The target, a Bet v I/Major latex protein domain-containing protein: MGITTFTQEYSSSVAPSRMFKALIVDSRNLLPKLLPQFVKDVNVIQGDGEAGSIEQVNFNEDNPFKYLKHRIDVLDKDNLVCKYTMIEGDPLGDKLESIGYEVKFEATSDGGCLCKMTSNYNTIGEFDVKEEEVKEGRESGIAVYRVVESYLLENPQVYA

The starting design, a 63-residue minibinder: MANLQDTFDPMIFYIYQNRKTEEAKEMAKRLMPIIASFMRKAGYSEKEIKEEMDKIQKEMNKN

Modelled complex:
């Protein structure tokens, strides 16, 4: 059993509180709206949506992956930090026990946002998680941030 | 709580880890158009999208 950690950043001119609400707090309502080809729906299946809750993401039928479950470990709305864990889902397969995430949104001097993202791959046994196997798909992940950012820029009143 | 950016990385990892299987090859064929669609919606050029698709395919072709 081992842990392999990856970090990534995303910069935006959108205020950090707006990005945090869109991507974290209200994402279960927003992301199926903005990304219907990817996400069918997101449901709180245990708890009230705060820390300790479990959310299930159901992917669209065209997706080879069916679902995943996130447990919310920390939801700190004052410091714009969220920690959550993929505890179940098709992407885990038989080699990952879980994936832990931490996302933090920081204000920049020009009024924008720096998003810092950390993932911890918790392996079953002594698997070697190769960096190139995780990072080669990073642009597709960044695309989600760009879609949300564009929506917020075009709709300045949303989460203002 | 679905920072969906974080779901693509483990999906790609799963597919690459299992790249020698026909199942993972079929899964990649289904996932790549979805990724391309997101990149297009996000404002990536067709050249950038092709470069990303080629990168995924190249990794799938490794032994």
């Amino acid at each position: 059993m081992g842990i392999t950690t990856f970090t990534q950043e995303y910069s935006s001119s959108v205020a950090p509180s707006r990005m945090f609400k869109a991507l974290i707090v209200d994402s279960r309502n927003l992301l199926p709206k903005l990304l219907p080809q990817f996400v069918k729906d997101v449901n709180v299946i245990q708890g009230d949506g705060e820390a300790g809750s479990i959310e299930q993401v159901n992917f669209n039928e065209d997706n080879p992956f069916k679902y995943l479950k996130h447990r919310i470990d920390v939801l700190d709305k004052d410091n714009l930090v969220c920690k959550y864990t993929m505890i179940e889902g098709d992407p885990l397969g038989d080699k990952l026990e879980s994936i832990g995430y931490e996302v933090k949104f920081e204000a920049t001097s020009d009024g924008g946002c720096l998003c810092k993202m950390t993932s911890n791959y918790n392996t079953i046994g002594e698997f070697d998680v190769k960096e190139e196997e995780v990072k080669e798909g990073r642009e597709s992940g960044i695309a989600v941030y760009r879609v949300v950012e564009s929506y917020l820029l075009e709709n300045p009143q949303v989460y203002a | 709580m679905a920072n969906l950016q974080d779901t693509f990385d483990p999906m790609i990892f799963y597919i690459y880890q299992n790249r020698k299987t026909e199942e993972a090859k079929e899964m990649a064929k289904r996932l790549m158009p979805i990724i391309a669609s997101f990149m297009r919606k996000a404002g990536y050029s067709e050249k950038e999208i092709k470069e990303e698709m080629d990168k995924i395919q190249k990794e799938m072709n490794k032994n």

The site is a pocket formed by the target's strands, helices and loops. The binder's N-terminus and first helix reach inside, its second helix lies against the loops carrying target F38, P64 and F65, and its third meets an acidic stretch from target E132 to E139.

All structures and effects here are computed, so they are plausible predictions that no measurement has verified. Each step edits the parent, the best binder so far.

## Step 1: Position 15

If I to Y at position 15 goes ahead, the parent is predicted to remain by far the better binder. Binder I15, in the first helix, rests against target F65, whereas tyrosine finds no lasting partner. The ring is probably too bulky for this spot.

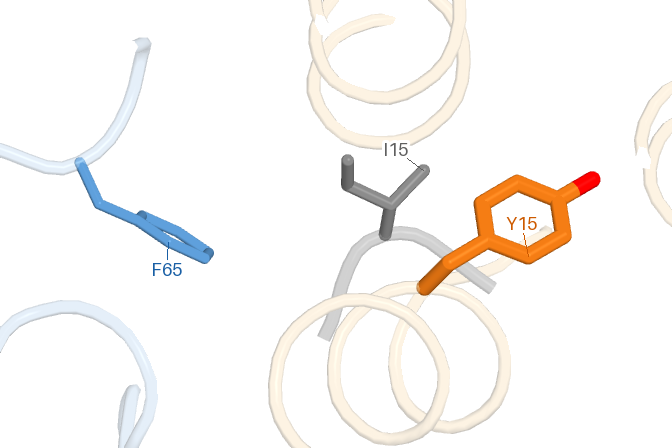
I to Y at position 15 beside target F65, with the old side chain gray, the new one orange and the target blue. Dashes in these pictures mark polar contacts in a single prediction; the discussion ignores those that don't recur across predictions.

## Step 2: Position 41

For K to E at position 41, the prediction is that binding stays flat. The second-helix lysine hydrogen-bonds to the target's L34 backbone and touches V147. Glutamate only grazes them, so those contacts seem dispensable. The parent stays, as it does after any tie.

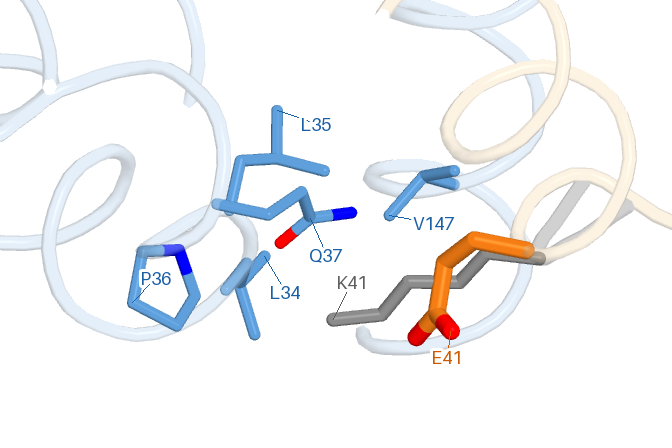
K to E at position 41, near target L34, Q37 and V147.

## Step 3: Position 55

K to H at position 55 appears inconsequential for modelled binding. Both side chains reach from the third helix to target E136. Histidine adds a hydrogen bond there, perhaps offset by the one binder Y44 loses to target E139.

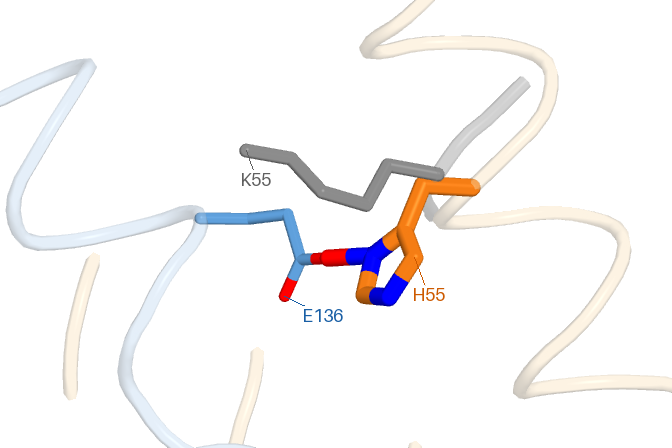
K to H at position 55, beside target E136.

## Step 4: Position 44

Once Y to M at position 44 is introduced, the design is expected to bind neither more tightly nor more weakly. This loop tyrosine hydrogen-bonds to target E139 and leans on A143 and R146. Methionine holds none of these, suggesting they contribute little.

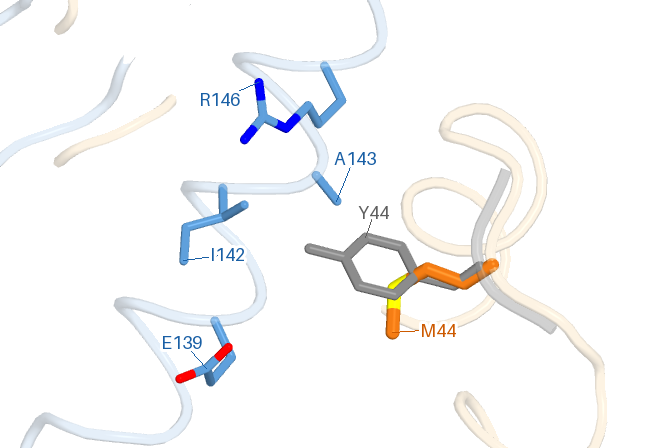
Y to M at position 44, near target E139, A143 and R146.

## Step 5: Position 31

The computed effect of L to E at position 31 on binding is strongly negative. Either residue touches target P64 from the second helix, but binder M11 now loses target F38 and F59. A charge against this nonpolar loop residue likely unsettles the nearby packing. The edit is dropped.

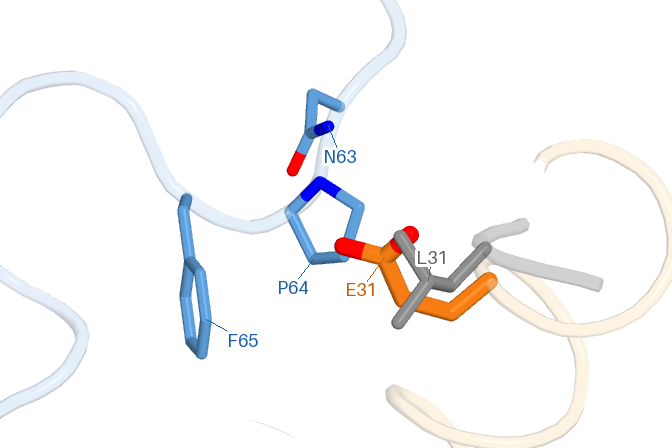
L to E at position 31, beside target N63, P64 and F65.

## Step 6: Position 15 again

The edit is I to W at position 15, and the predicted hold on the target is far looser. Like tyrosine, tryptophan gives up target F65, and binder F8 also loses target F38 and S140. Both rings point to a space sized for something compact, and isoleucine stays.

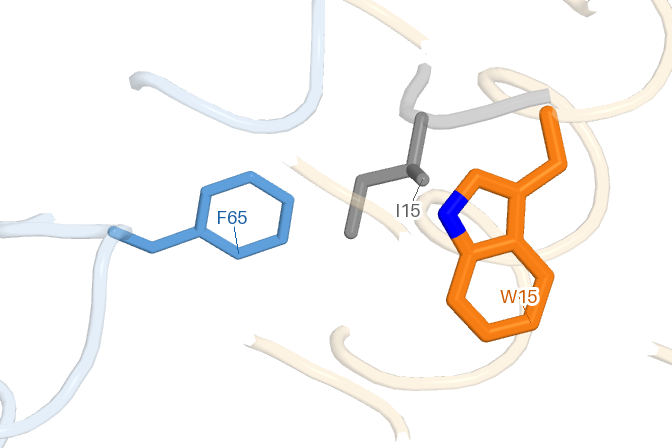
I to W at position 15, beside target F65.

## Step 7: Position 1

If M to P at position 1 goes ahead, the parent is predicted to be outperformed. Proline keeps methionine's contacts with target I24, I72, C82 and Y84 and its backbone hydrogen bond to H70, while losing L75 and E55. The contacts alone don't explain the gain, though a stiffer terminus might. P1 is carried forward.

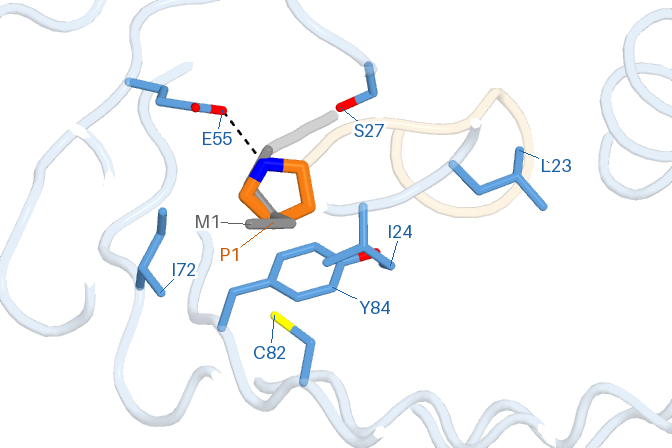
M to P at position 1, among target I24, I72, C82 and Y84.

## Step 8: Positions 10, 13 and 39

For P to M at position 10, F to M at position 13 and M to L at position 39, predicted binding is sharply down. Binder M13 loses the ring's contacts with target L96, Y121 and F127, although binder M10 picks up L96 and Y121. Binder L39 only skims target S140, where methionine rested. Losing the ring may matter, but no edit is isolated, and none is kept.

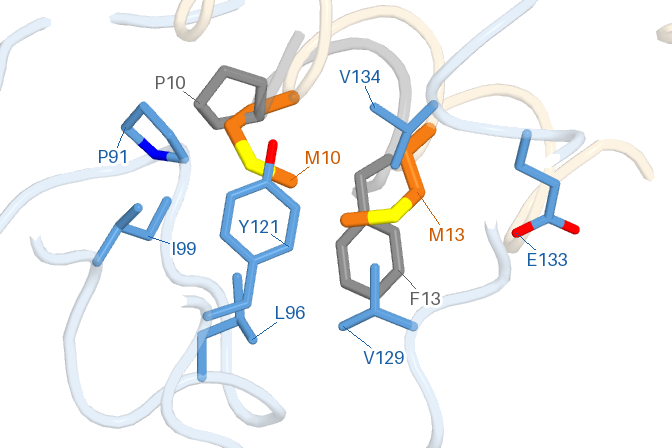
P to M at position 10 and F to M at position 13, near target L96, Y121 and V134.

## Step 9: Position 42

A to G at position 42 appears to leave computed binding unchanged. Alanine, late in the second helix, touches target A143 and makes a backbone hydrogen bond to R146. Glycine hardly reaches either, so this edge probably bears little load.

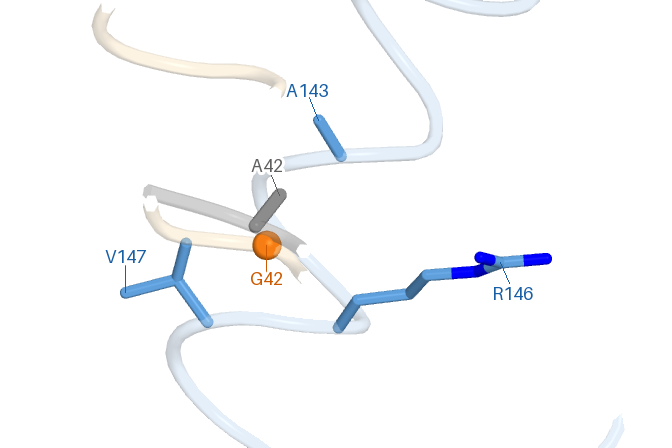
A to G at position 42, near target A143, R146 and V147.

## Step 10: Positions 3, 27 and 44

Once N to P at position 3, M to K at position 27 and Y to F at position 44 are introduced, predicted affinity is about the same. Binder P3 trades a hydrogen bond with target Y84 for packing against target L31 and V57. Binder K27 keeps target P64 and F65 and bonds to the P64 backbone, while binder F44 loses the hydrogen bonds to target E139. Gains and losses may cancel.

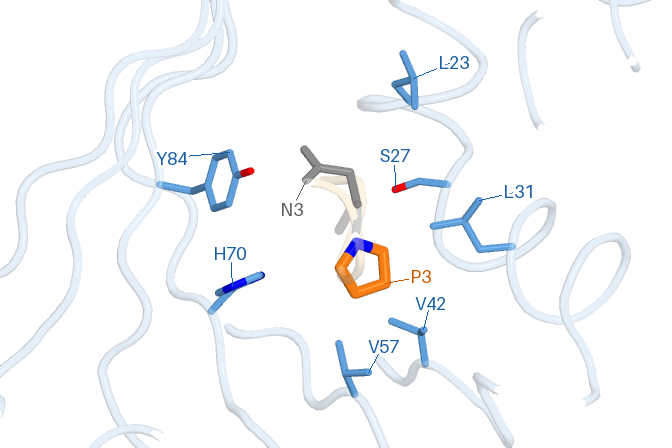
N to P at position 3, among target L31, V57 and Y84.

## Step 11: Position 6

The modelled effect of D to Q at position 6 on binding is neutral. Both first-helix residues hydrogen-bond to target Y84 and lie against Y101, which may be enough. Glutamine also reaches target M117 and the T118 backbone, without evident benefit.

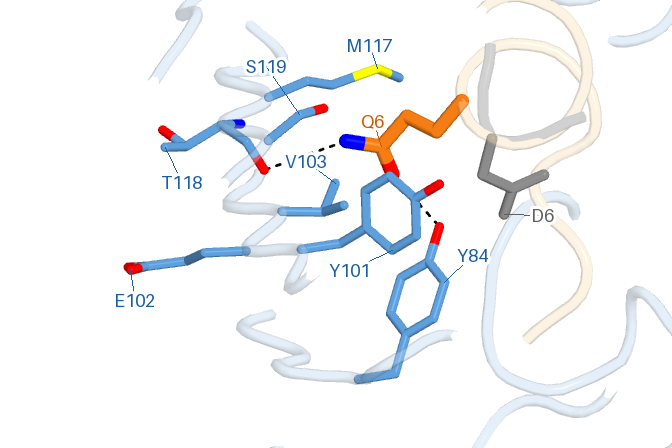
D to Q at position 6, near target Y84, Y101 and M117.

## Step 12: Position 4

The edit is L to V at position 4, and the predicted hold is neither tighter nor looser. Leucine sits against target L35, F38 and V144, and valine against M117, G141, I142 and Y145. The N-terminal loop seems to find a comparable alternative seat.

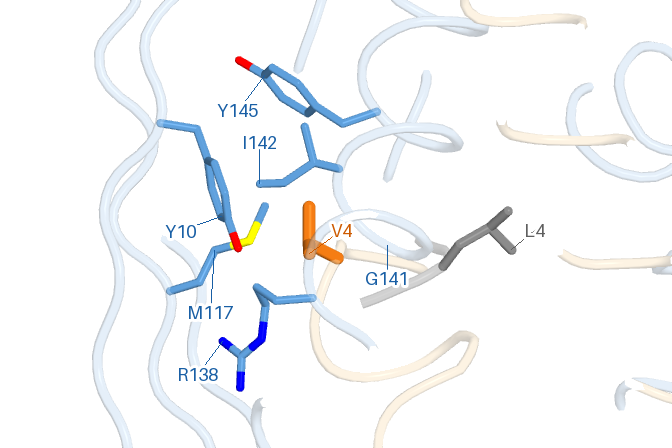
L to V at position 4, near target M117, I142 and Y145, with the old binder laid onto the new pose.

## Step 13: Position 38

If F to V at position 38 goes ahead, the variant is expected to outperform the parent. In the second helix, valine keeps target L35, A143 and V144 and exchanges V147 for Q37. A smaller hydrophobe may fit more easily between the target's loop and helix, although the binder's N-terminal contacts shift too. V38 joins the parent.

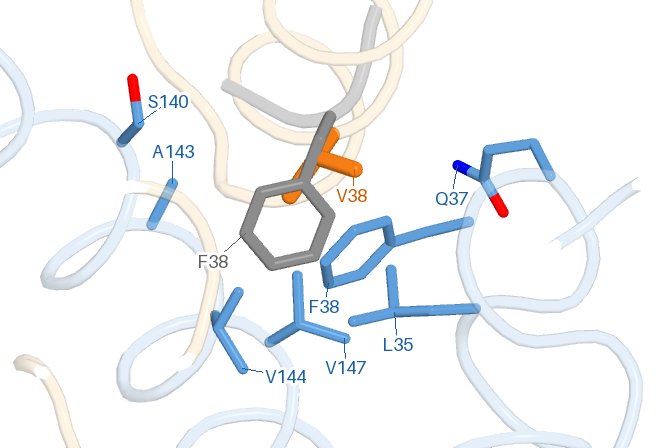
F to V at position 38, among target L35, Q37, A143 and V144.

## Step 14: Position 3

For N to F at position 3, the prediction is flat binding. Asparagine hydrogen-bonds to target Y84 and touches M117 and Y145, while phenylalanine merely brushes L23 and H70. As with proline here, the bonds to Y84 look expendable.

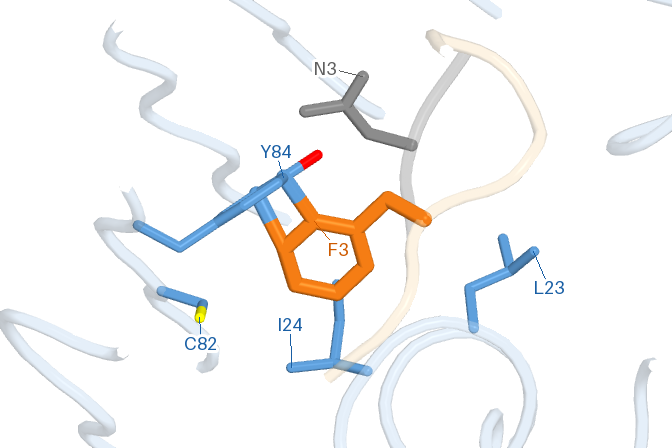
N to F at position 3, near target L23 and Y84, with the old binder laid onto the new pose.

## Step 15: Position 5

Q to L at position 5 appears immaterial to predicted binding. Glutamine, opening the first helix, hydrogen-bonds to target S119 and touches M117. Leucine settles against target Y84, V103 and Y145, so nonpolar packing plausibly replaces the polar contacts.

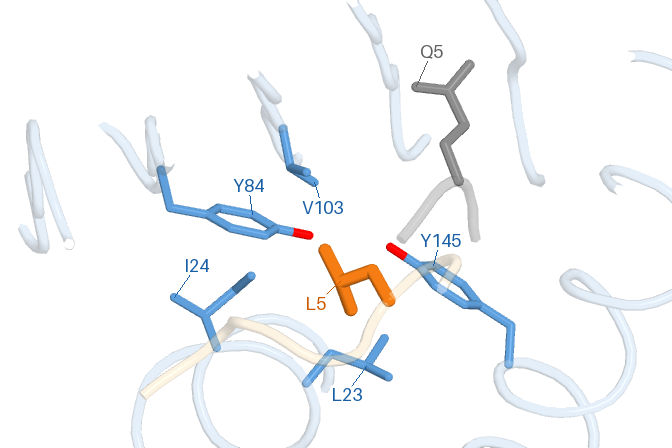
Q to L at position 5, near target Y84, V103 and Y145, with the old binder laid onto the new pose.

## Step 16: Positions 9, 42 and 52

Once D to A at position 9, A to G at position 42 and E to M at position 52 are introduced, the design is predicted to bind more tightly. Binder A9 gives up a salt bridge to target R138 and nestles against G137 and R138. Binder G42 barely reaches target A143, and binder M52 spreads from target E139 onto E136 and S140.

Glycine alone is neutral in an earlier parent, which points to the other edits without separating them. Shedding negative charge near an acidic helix may help. All three are carried forward.

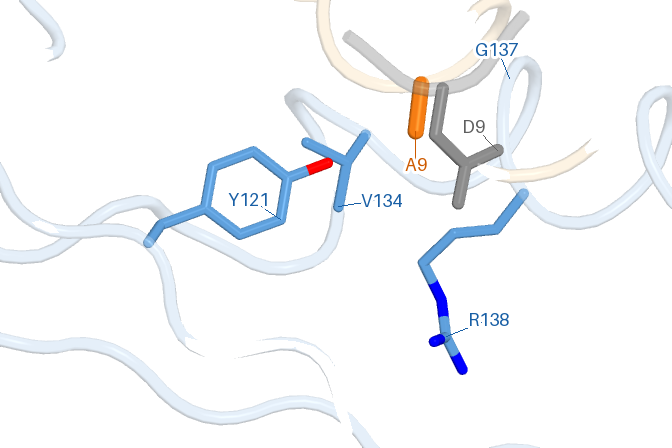
D to A at position 9, beside target V134, G137 and R138.

## Step 17: Positions 8, 11 and 55

The predicted effect of F to I at position 8, M to F at position 11 and K to Y at position 55 on binding is negative. Binder I8 keeps target G137 but loses target F38, S140 and G141. Binder F11 retains methionine's partners, and binder Y55 adds a hydrogen bond to the target's E132 backbone. The missing ring at position 8 is the natural suspect, though it isn't tested alone. The parent stands.

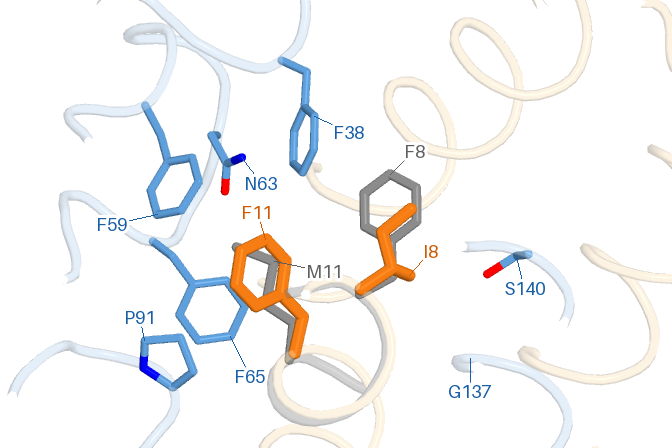
F to I at position 8 and M to F at position 11, near target F38, F59, F65 and G137.

## The final design

The best design comes from step 16 and is predicted to bind far better than the start. It carries P1, A9, V38, G42 and M52: PANLQDTFAPMIFYIYQNRKTEEAKEMAKRLMPIIASVMRKGGYSEKEIKEMMDKIQKEMNKN

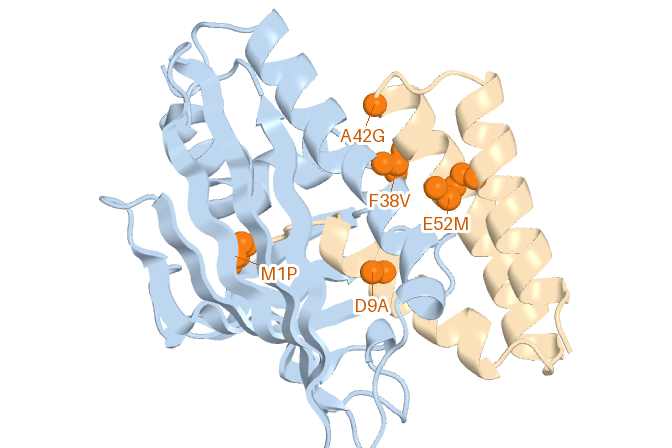
The final complex, with the target pale blue, the binder pale orange and side chains that differ from the start as orange spheres.

The predictions favor a hydrophobic first helix: F8 against target F38 and G141, P10 against P91 and I99, M11 among the target's phenylalanines, and F13 against L96 and V134, though the evidence for these comes from combined edits. Single edits argue more directly for aliphatic side chains at binder positions 15 and 31, facing target F65 and P64. Large aromatics at 15 and an acid at 31 are the clearest things to avoid.

The predictions also favor proline at position 1, a small hydrophobe at 38 and, taken together, uncharged residues at 9 and 52 along the target's acidic helix. Binder positions 3 to 6, 41, 42, 44 and 55 tolerate the single edits tried, and extra hydrogen bonds there bring no predicted gain.